# Nanobody replacements against a DUF6416 domain-containing protein

Target, a DUF6416 domain-containing protein: MATTHMDDDDELWSNHDGGSGHDEPPPWQPGDRGRALTYWDTLDDTGRRVHGYLFADPGRRISGSEIVAELDLDPSGTKNAAKVMSGSLNRAGAAGAAAGRCYPYRWWKTPDGTVYAVKYEMAEIFSVALSL

Starting nanobody binder, numbered sequentially: QVKLEESGGGLVQAGGSLRLSCAASGSVSSINVVGWFRQAPGKEREFVADITVVTGRTYYADSVKGRFTIYRDNYKNTVYLQMNSLKPEDTAVYYCNAFVSSERAEYWGQGTQVTVSS

The predicted pose of the binder on its target:
Amino acid sequence: MATTHMDDDDELWSNHDGGSGHDEPPPWQPGDRGRALTYWDTLDDTGRRVHGYLFADPGRRISGSEIVAELDLDPSGTKNAAKVMSGSLNRAGAAGAAAGRCYPYRWWKTPDGTVYAVKYEMAEIFSVALSL
Amino acid sequence: QVKLEESGGGLVQAGGSLRLSCAASGSVSSINVVGWFRQAPGKEREFVADITVVTGRTYYADSVKGRFTIYRDNYKNTVYLQMNSLKPEDTAVYYCNAFVSSERAEYWGQGTQVTVSS
Repeated sequence: MATTHMDDDDELWSNHDGGSGHDEPPPWQPGDRGRALTYWDTLDDTGRRVHGYLFADPGRRISGSEIVAELDLDPSGTKNAAKVMSGSLNRAGAAGAAAGRCYPYRWWKTPDGTVYAVKYEMAEIFSVALSL
Repeated sequence: QVKLEESGGGLVQAGGSLRLSCAASGSVSSINVVGWFRQAPGKEREFVADITVVTGRTYYADSVKGRFTIYRDNYKNTVYLQMNSLKPEDTAVYYCNAFVSSERAEYWGQGTQVTVSS
């Protein structure tokens, strides 16, 4: 199965580099539409744009460099993409805490930089909550 | 304004079946998702199943997969929950829930009791 997109059951989801320890808030559930609104409302505008980019193409692991370029998050072109992404997602921790849920995205460190993805289920929860 | 009315609850022996109904009225064309939550005494309300109105896509809690089926009657504005192979652990008040994205709001029914005897 050589596809460009991971199914929600792909084993790569268990192999991510993001916080999966026992201190992580609970995972999202299909009925979490109210929590999705709380999460979204706690983000800043930049965080919402990054999340929207991920939700628009679920299952694809998207490089931080692509996100920074496509959303013009570093207009000067002088910054490190990982640093720009960390800054762009700086509200995600507080948003997760407010919603009582873990990050809706996952990430993997690769030799060419960090990549980010969301599951199809996650995109659906937010799409319905936000009328996307 | 959306109003939800549940029916079909009752007492049933373990292994039995029930079908719950959730009839929606009011601004029904605005509803994006209809589903079921349940609450047992001393526990928090938990998700059971839902169906996305436009796509017909369904989702289930792990505890009910393979036993419960949610489906919609398109012209009656009614969503059903067929509950098979019922267990005492399924005993709860079952609440219908509708999500209206344009209002960023949820609507809840009054609940219907399901009691599964061992």

All structures and binding effects here are computed, not measured.

## Asp50→Val/Asn97→Gln

Binder Asp50, in CDR2, forms a salt bridge with target Arg33, and Asn97, in CDR3, hydrogen-bonds to the same arginine. Computed against the starting design, our template, the replacements are strongly negative for binding. No reliable pose emerges, plausibly because valine cannot balance the arginine's charge, though glutamine may contribute.

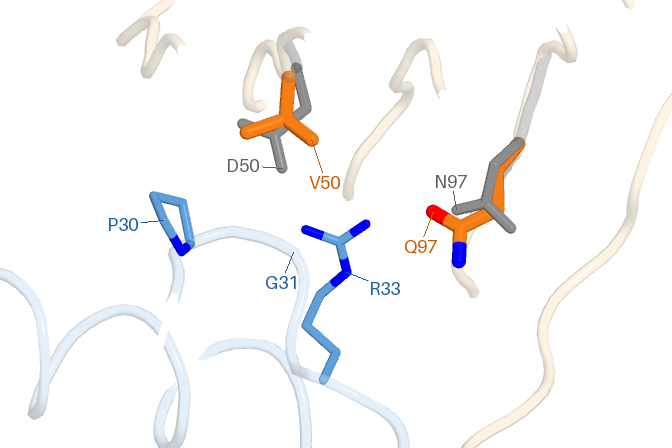
Asp50→Val/Asn97→Gln overlaid on the template's pose, with old side chains gray, new ones orange, and target Pro30, Gly31 and Arg33 blue. In every panel, a dashed line is a polar contact in that particular model; some don't hold up in repeat predictions, and the text doesn't count them.

## Thr52→Ile

Binder Thr52, in CDR2, only grazes target Glu124. The predicted binding verdict: improved. Ile52 rests against Glu124, and binder Tyr59 gains target Glu121, although binder Phe99 loses target Val128. The larger nonpolar side chain probably covers the glutamate's carbon stem better. This variant becomes the template.

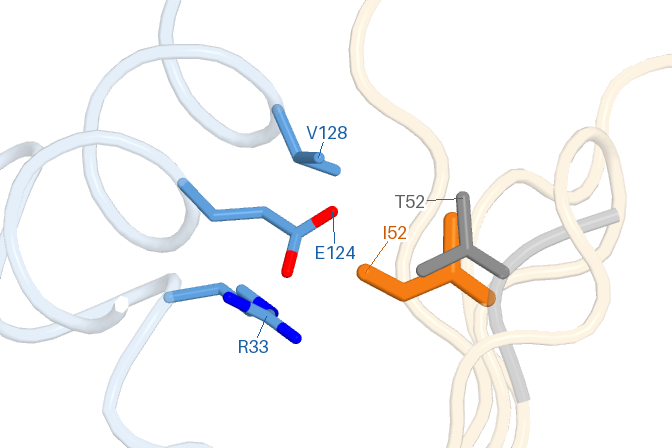
Thr52→Ile beside target Arg33, Glu124 and Val128.

## Asp50→Tyr/Ser101→Thr

Binder Asp50 pairs with target Arg33, while CDR3's Ser101 hydrogen-bonds to the backbone of target Val128. These replacements sharply lower predicted affinity. The binder cannot be placed with confidence. Trading a salt bridge for a bulky ring is the likelier cause, though neither change is isolated.

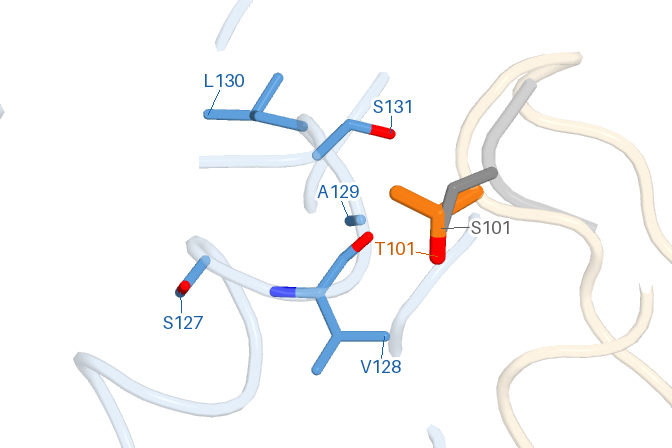
Ser101→Thr overlaid on the template's pose, near target Val128, Leu130 and Ser131.

## Asp50→Gly/Thr55→Ser

In CDR2, glycine removes the side chain facing target Arg33, and serine shortens Thr55, which brushes target Glu124. With these changes, the complex is expected to form far less readily. Its geometry is uncertain, and the missing carboxylate is again the suspect.

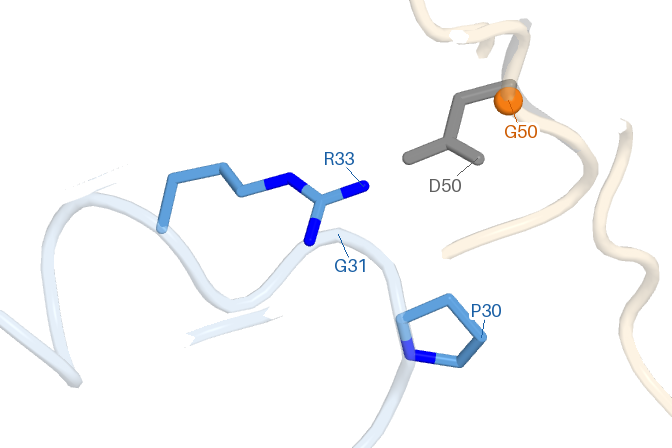
Asp50→Gly overlaid on the template's pose, near target Pro30, Gly31 and Arg33.

## Ser30→Arg/Val54→Ala

Neither Ser30 in CDR1 nor Val54 in CDR2 touches the target consistently. The computation gives essentially unaltered binding. The new residues make no lasting contact either, which probably explains the tolerance. The template stays as it is.

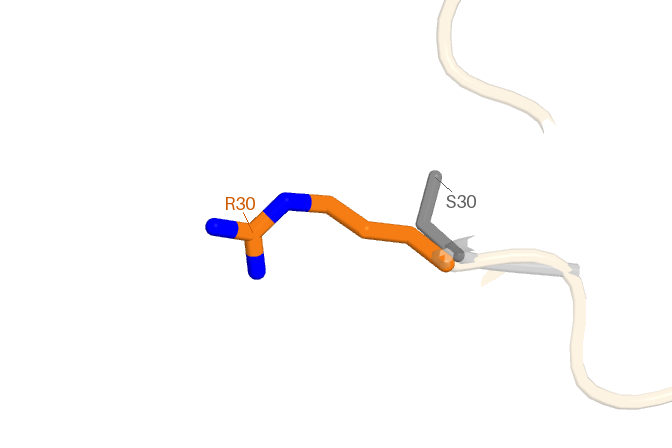
Ser30→Arg, with no target residue close enough to draw.

## Arg57→Glu/Tyr59→Glu

In CDR2, Arg57 forms a salt bridge with target Glu124. Binder Tyr59 hydrogen-bonds to that glutamate and lies against target Pro30 and Glu121. Computed against the template, the pair is strongly negative for binding. No dependable pose is found, likely because the new carboxylates repel this acidic patch.

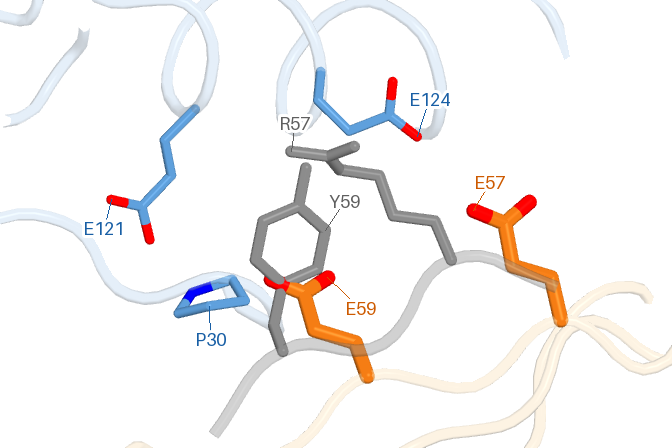
Arg57→Glu/Tyr59→Glu with target Pro30, Glu121 and Glu124.

## Tyr59→Asn/Ser101→Phe

Binder Tyr59 spans target Pro30, Glu121 and Glu124, and binder Ser101 bonds to the backbone of target Val128. The modelled binding verdict: worsened. Asn59 just reaches Pro30, and binder Ile52 loses Glu124. Phe101 leans on target Val128 and Ser131, and framework contacts appear, but these gains apparently cannot offset the lost tyrosine ring and hydrogen bonds.

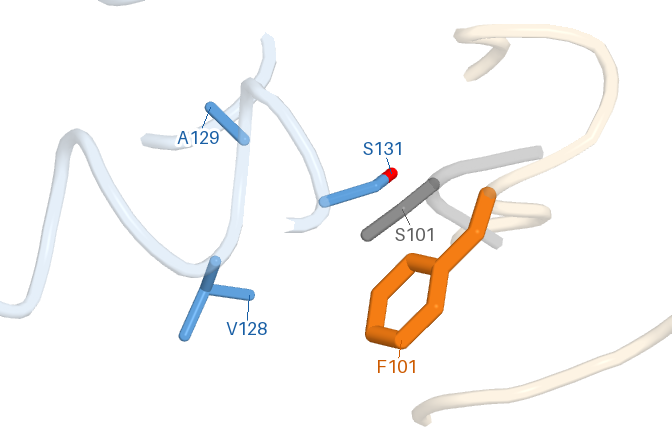
Ser101→Phe beside target Val128, Ala129 and Ser131.

## Phe99→Leu/Ser101→Ala

In CDR3, Phe99 lies against target Arg33, Leu37 and Ala129, while Ser101 bonds to the target backbone at Val128. These replacements raise predicted affinity. Leu99 keeps the ring's partners, and Ala101 trades the hydrogen bond for contact with target Leu130. Binder Ile52 shifts from target Glu124 to Arg33 and Val128, and binder Glu106 meets target Gly34, while some framework packing is lost. Smaller side chains may let CDR3 settle more snugly. Both enter the template.

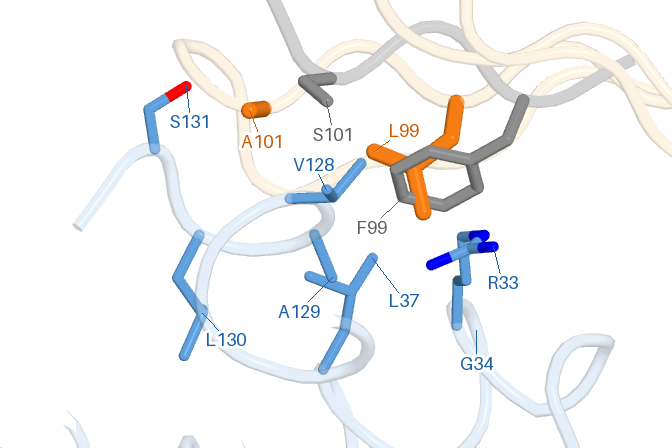
Phe99→Leu/Ser101→Ala among target Arg33, Leu37, Ala129 and Leu130.

## Asp50→Gly/Arg57→Gln/Tyr59→Ser/Leu99→Ser

Binder Asp50 pairs with target Arg33, binder Arg57 and Tyr59 hold target Glu124, and binder Leu99 covers target Arg33, Leu37 and Ala129. With all four replaced, the complex is predicted to form far less readily. No trustworthy pose remains, presumably because salt bridges and nonpolar surface disappear together.

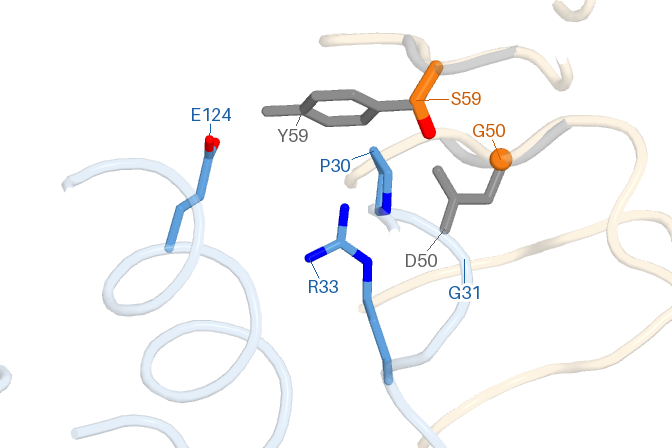
Asp50→Gly/Tyr59→Ser overlaid on the template's pose, near target Pro30, Arg33 and Glu124.

## Asp50→Asn/Ile52→Val/Tyr59→Asp/Ala105→Ser

Binder Asp50 and Ile52 meet target Arg33, with Ile52 also on target Val128. Binder Tyr59 engages target Pro30 and Glu124, and CDR3's Ala105 skims target Leu37. The computation gives much weaker binding. In a shifted pose, Asn50 hydrogen-bonds to Arg33, Val52 keeps only Val128, and Ser105 has no lasting partner. Asp59 sits near Glu124, so repulsion probably compounds the lost salt bridge.

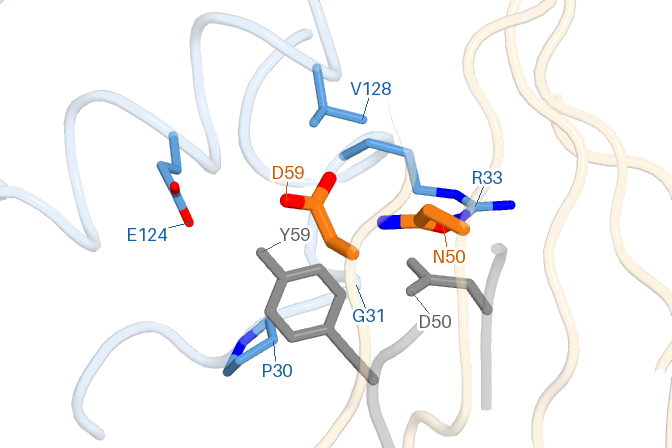
Asp50→Asn/Tyr59→Asp with target Pro30, Arg33 and Glu124.

## Asn32→Asp/Leu99→Phe

CDR1's Asn32 grazes target Ser131, and binder Leu99 contacts target Arg33, Leu37 and Ala129. Computed against the template, the pair is negative for binding. Phe99 keeps those partners, and Asp32 brushes target Val128. Framework packing returns, but binder Ile52, Ala101 and Glu106 lose target Arg33, Leu130 and Gly34, respectively. Either those losses or the added charge could be responsible.

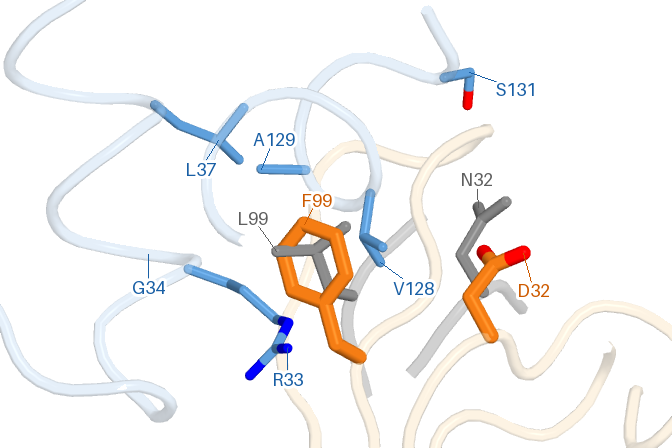
Asn32→Asp/Leu99→Phe near target Arg33, Leu37, Val128 and Ser131.

## Val33→Ala/Thr55→Val/Thr58→Ile/Leu99→Phe

CDR1's Val33 and CDR3's Leu99 both touch target Arg33, while CDR2's Thr55 and Thr58 lack steady partners. The predicted binding verdict: improved. Ala33 keeps Arg33, Val55 skims target Glu124, and Ile58 stays clear. Phe99 adds target Val128 to leucine's contacts, and framework Phe37 and Phe47 gain packing along the target's Gln29–Gly31 loop. Binder Ile52 and Ala101 again lose target Arg33 and Leu130.

Since the preceding variant also carries Phe99, the accompanying changes seem to matter: perhaps Ala33 makes room for the ring. All four replacements join the template.

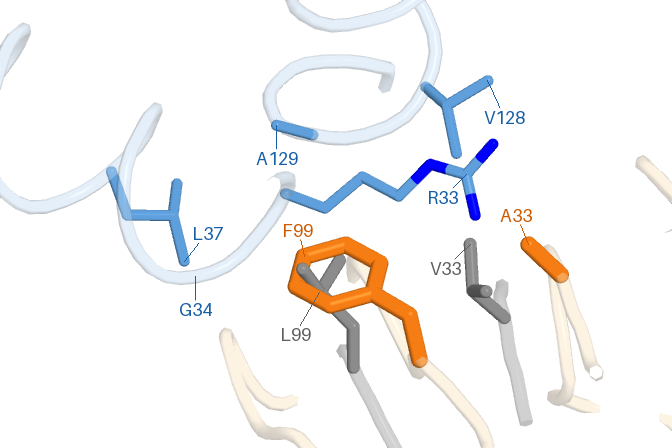
Val33→Ala/Leu99→Phe with target Arg33, Leu37, Val128 and Ala129.

## Glu106→His

Binder Glu106, in CDR3, rests against target Gly34. This replacement lowers predicted affinity. His106 hydrogen-bonds to the glycine's backbone, but binder Ala33 loses target Arg33. That loss, or removing negative charge near the arginine, may outweigh the new bond.

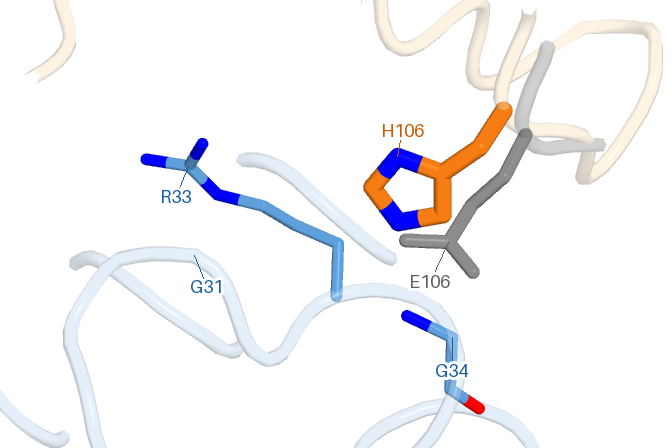
Glu106→His beside target Gly31, Arg33 and Gly34.

## Asp50→Glu/Arg57→Ser

Binder Asp50 and Arg57 form salt bridges with target Arg33 and Glu124, respectively. After these replacements, the complex is expected to form far less readily. Glu50 keeps its bridge and touches target Pro30, but Ser57 hardly reaches Glu124, and binder Ala33, Ile52 and Tyr59 all lose packing. The missing bridge is a likely cause, although the longer glutamate may also disturb the fit.

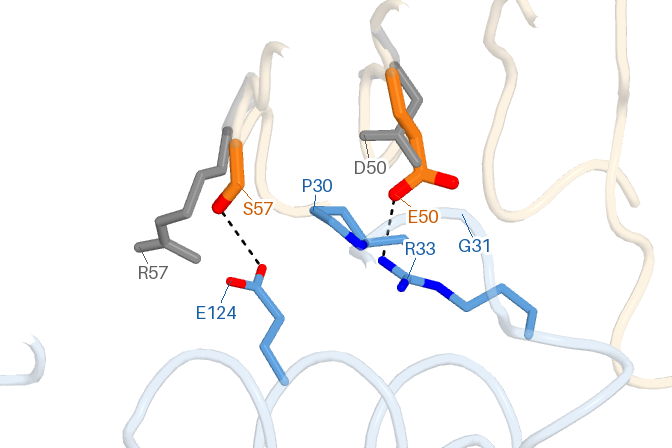
Asp50→Glu/Arg57→Ser with target Pro30, Arg33 and Glu124.

## Ala33→Ile/Phe99→Trp/Ser102→Leu/Arg104→Ala

Binder Ala33 touches target Arg33, and binder Phe99 sits among target Arg33, Leu37, Val128 and Ala129. Further along CDR3, Ser102 has no steady partner, while Arg104 lies on target Leu37 and pairs with target Asp41. The computation gives much weaker binding.

The binder docks differently. Ile33 contacts target Arg33, Gly34 and Leu37, while Trp99 moves to target Gly34, Arg35 and Thr38. Leu102 stays free, and Ala104 makes only glancing contact. Crowding and the lost salt bridge plausibly undo the earlier fit.

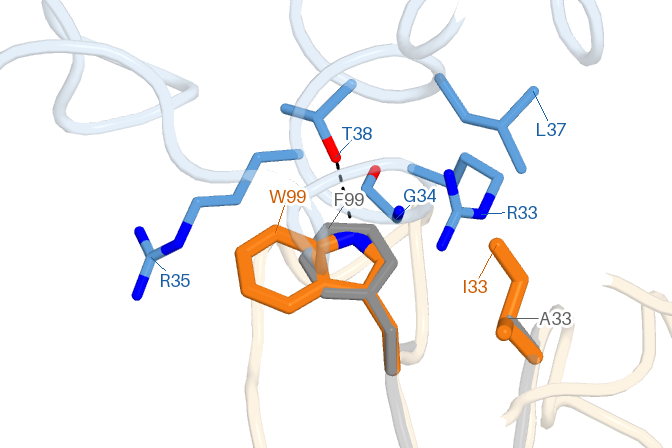
Ala33→Ile/Phe99→Trp, with the template overlaid on the new pose, near target Arg33, Gly34, Arg35 and Thr38.

## Ala33→Asp/Ile52→Glu/Arg57→Tyr/Phe99→Tyr

Binder Ala33 and Phe99 contact target Arg33, while binder Ile52 packs against target Glu124 and Val128, and binder Arg57 pairs with that glutamate. Computed against the template, this set is strongly negative for binding. No convincing pose results. Removing Glu124's positive partner while adding a nearby acid is probably costly, as may be the polar groups at positions 33 and 99.

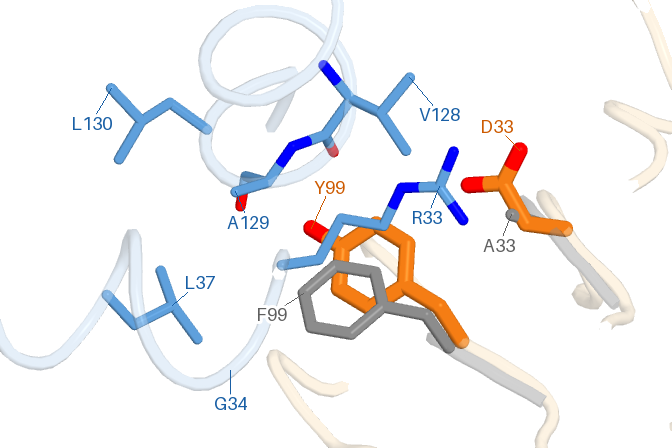
Ala33→Asp/Phe99→Tyr overlaid on the template's pose, near target Arg33, Leu37 and Val128.

## The resulting design

The best design carries Val33→Ala/Thr52→Ile/Thr55→Val/Thr58→Ile/Ser101→Ala, with Phe99 restored, and is predicted to bind far better than the start, with a confidently modelled interface.

Final sequence: QVKLEESGGGLVQAGGSLRLSCAASGSVSSINAVGWFRQAPGKEREFVADIIVVVGRIYYADSVKGRFTIYRDNYKNTVYLQMNSLKPEDTAVYYCNAFVASERAEYWGQGTQVTVSS

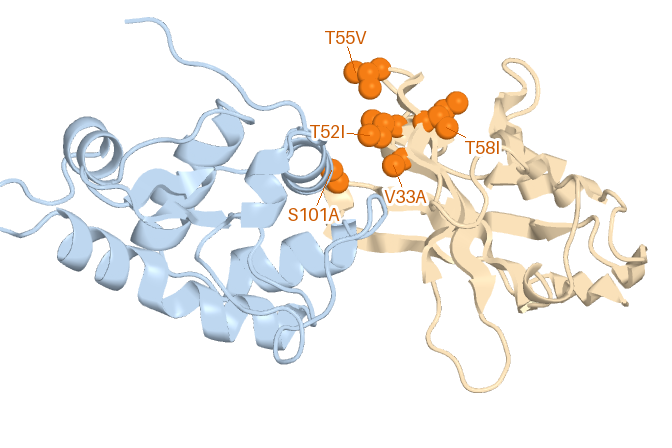
The final complex, with the target pale blue, the binder pale orange, and side chains that differ from the start as orange spheres.

## What this target wants

The predictions favor matched charges: binder Asp50 against target Arg33, binder Arg57 against target Glu124, and binder Arg104 against target Asp41. Every variant altering one of these fares far worse, although always alongside other replacements.

They also favor close packing. Isoleucine suits binder position 52, against target Glu124 and Val128, and tyrosine suits position 59, between target Pro30 and Glu124. Position 99 takes phenylalanine or leucine, apparently depending on its neighbors, to cover target Arg33, Leu37 and Ala129. Alanines fit binder positions 33 and 101, glutamate is preferred to histidine at 106, and framework Phe37 and Phe47 rest on the target's Gln29–Gly31 loop.

The predictions argue against losing binder Asp50, placing acids near target Glu124, removing the ring at binder position 59, or enlarging binder positions 33 and 99 together.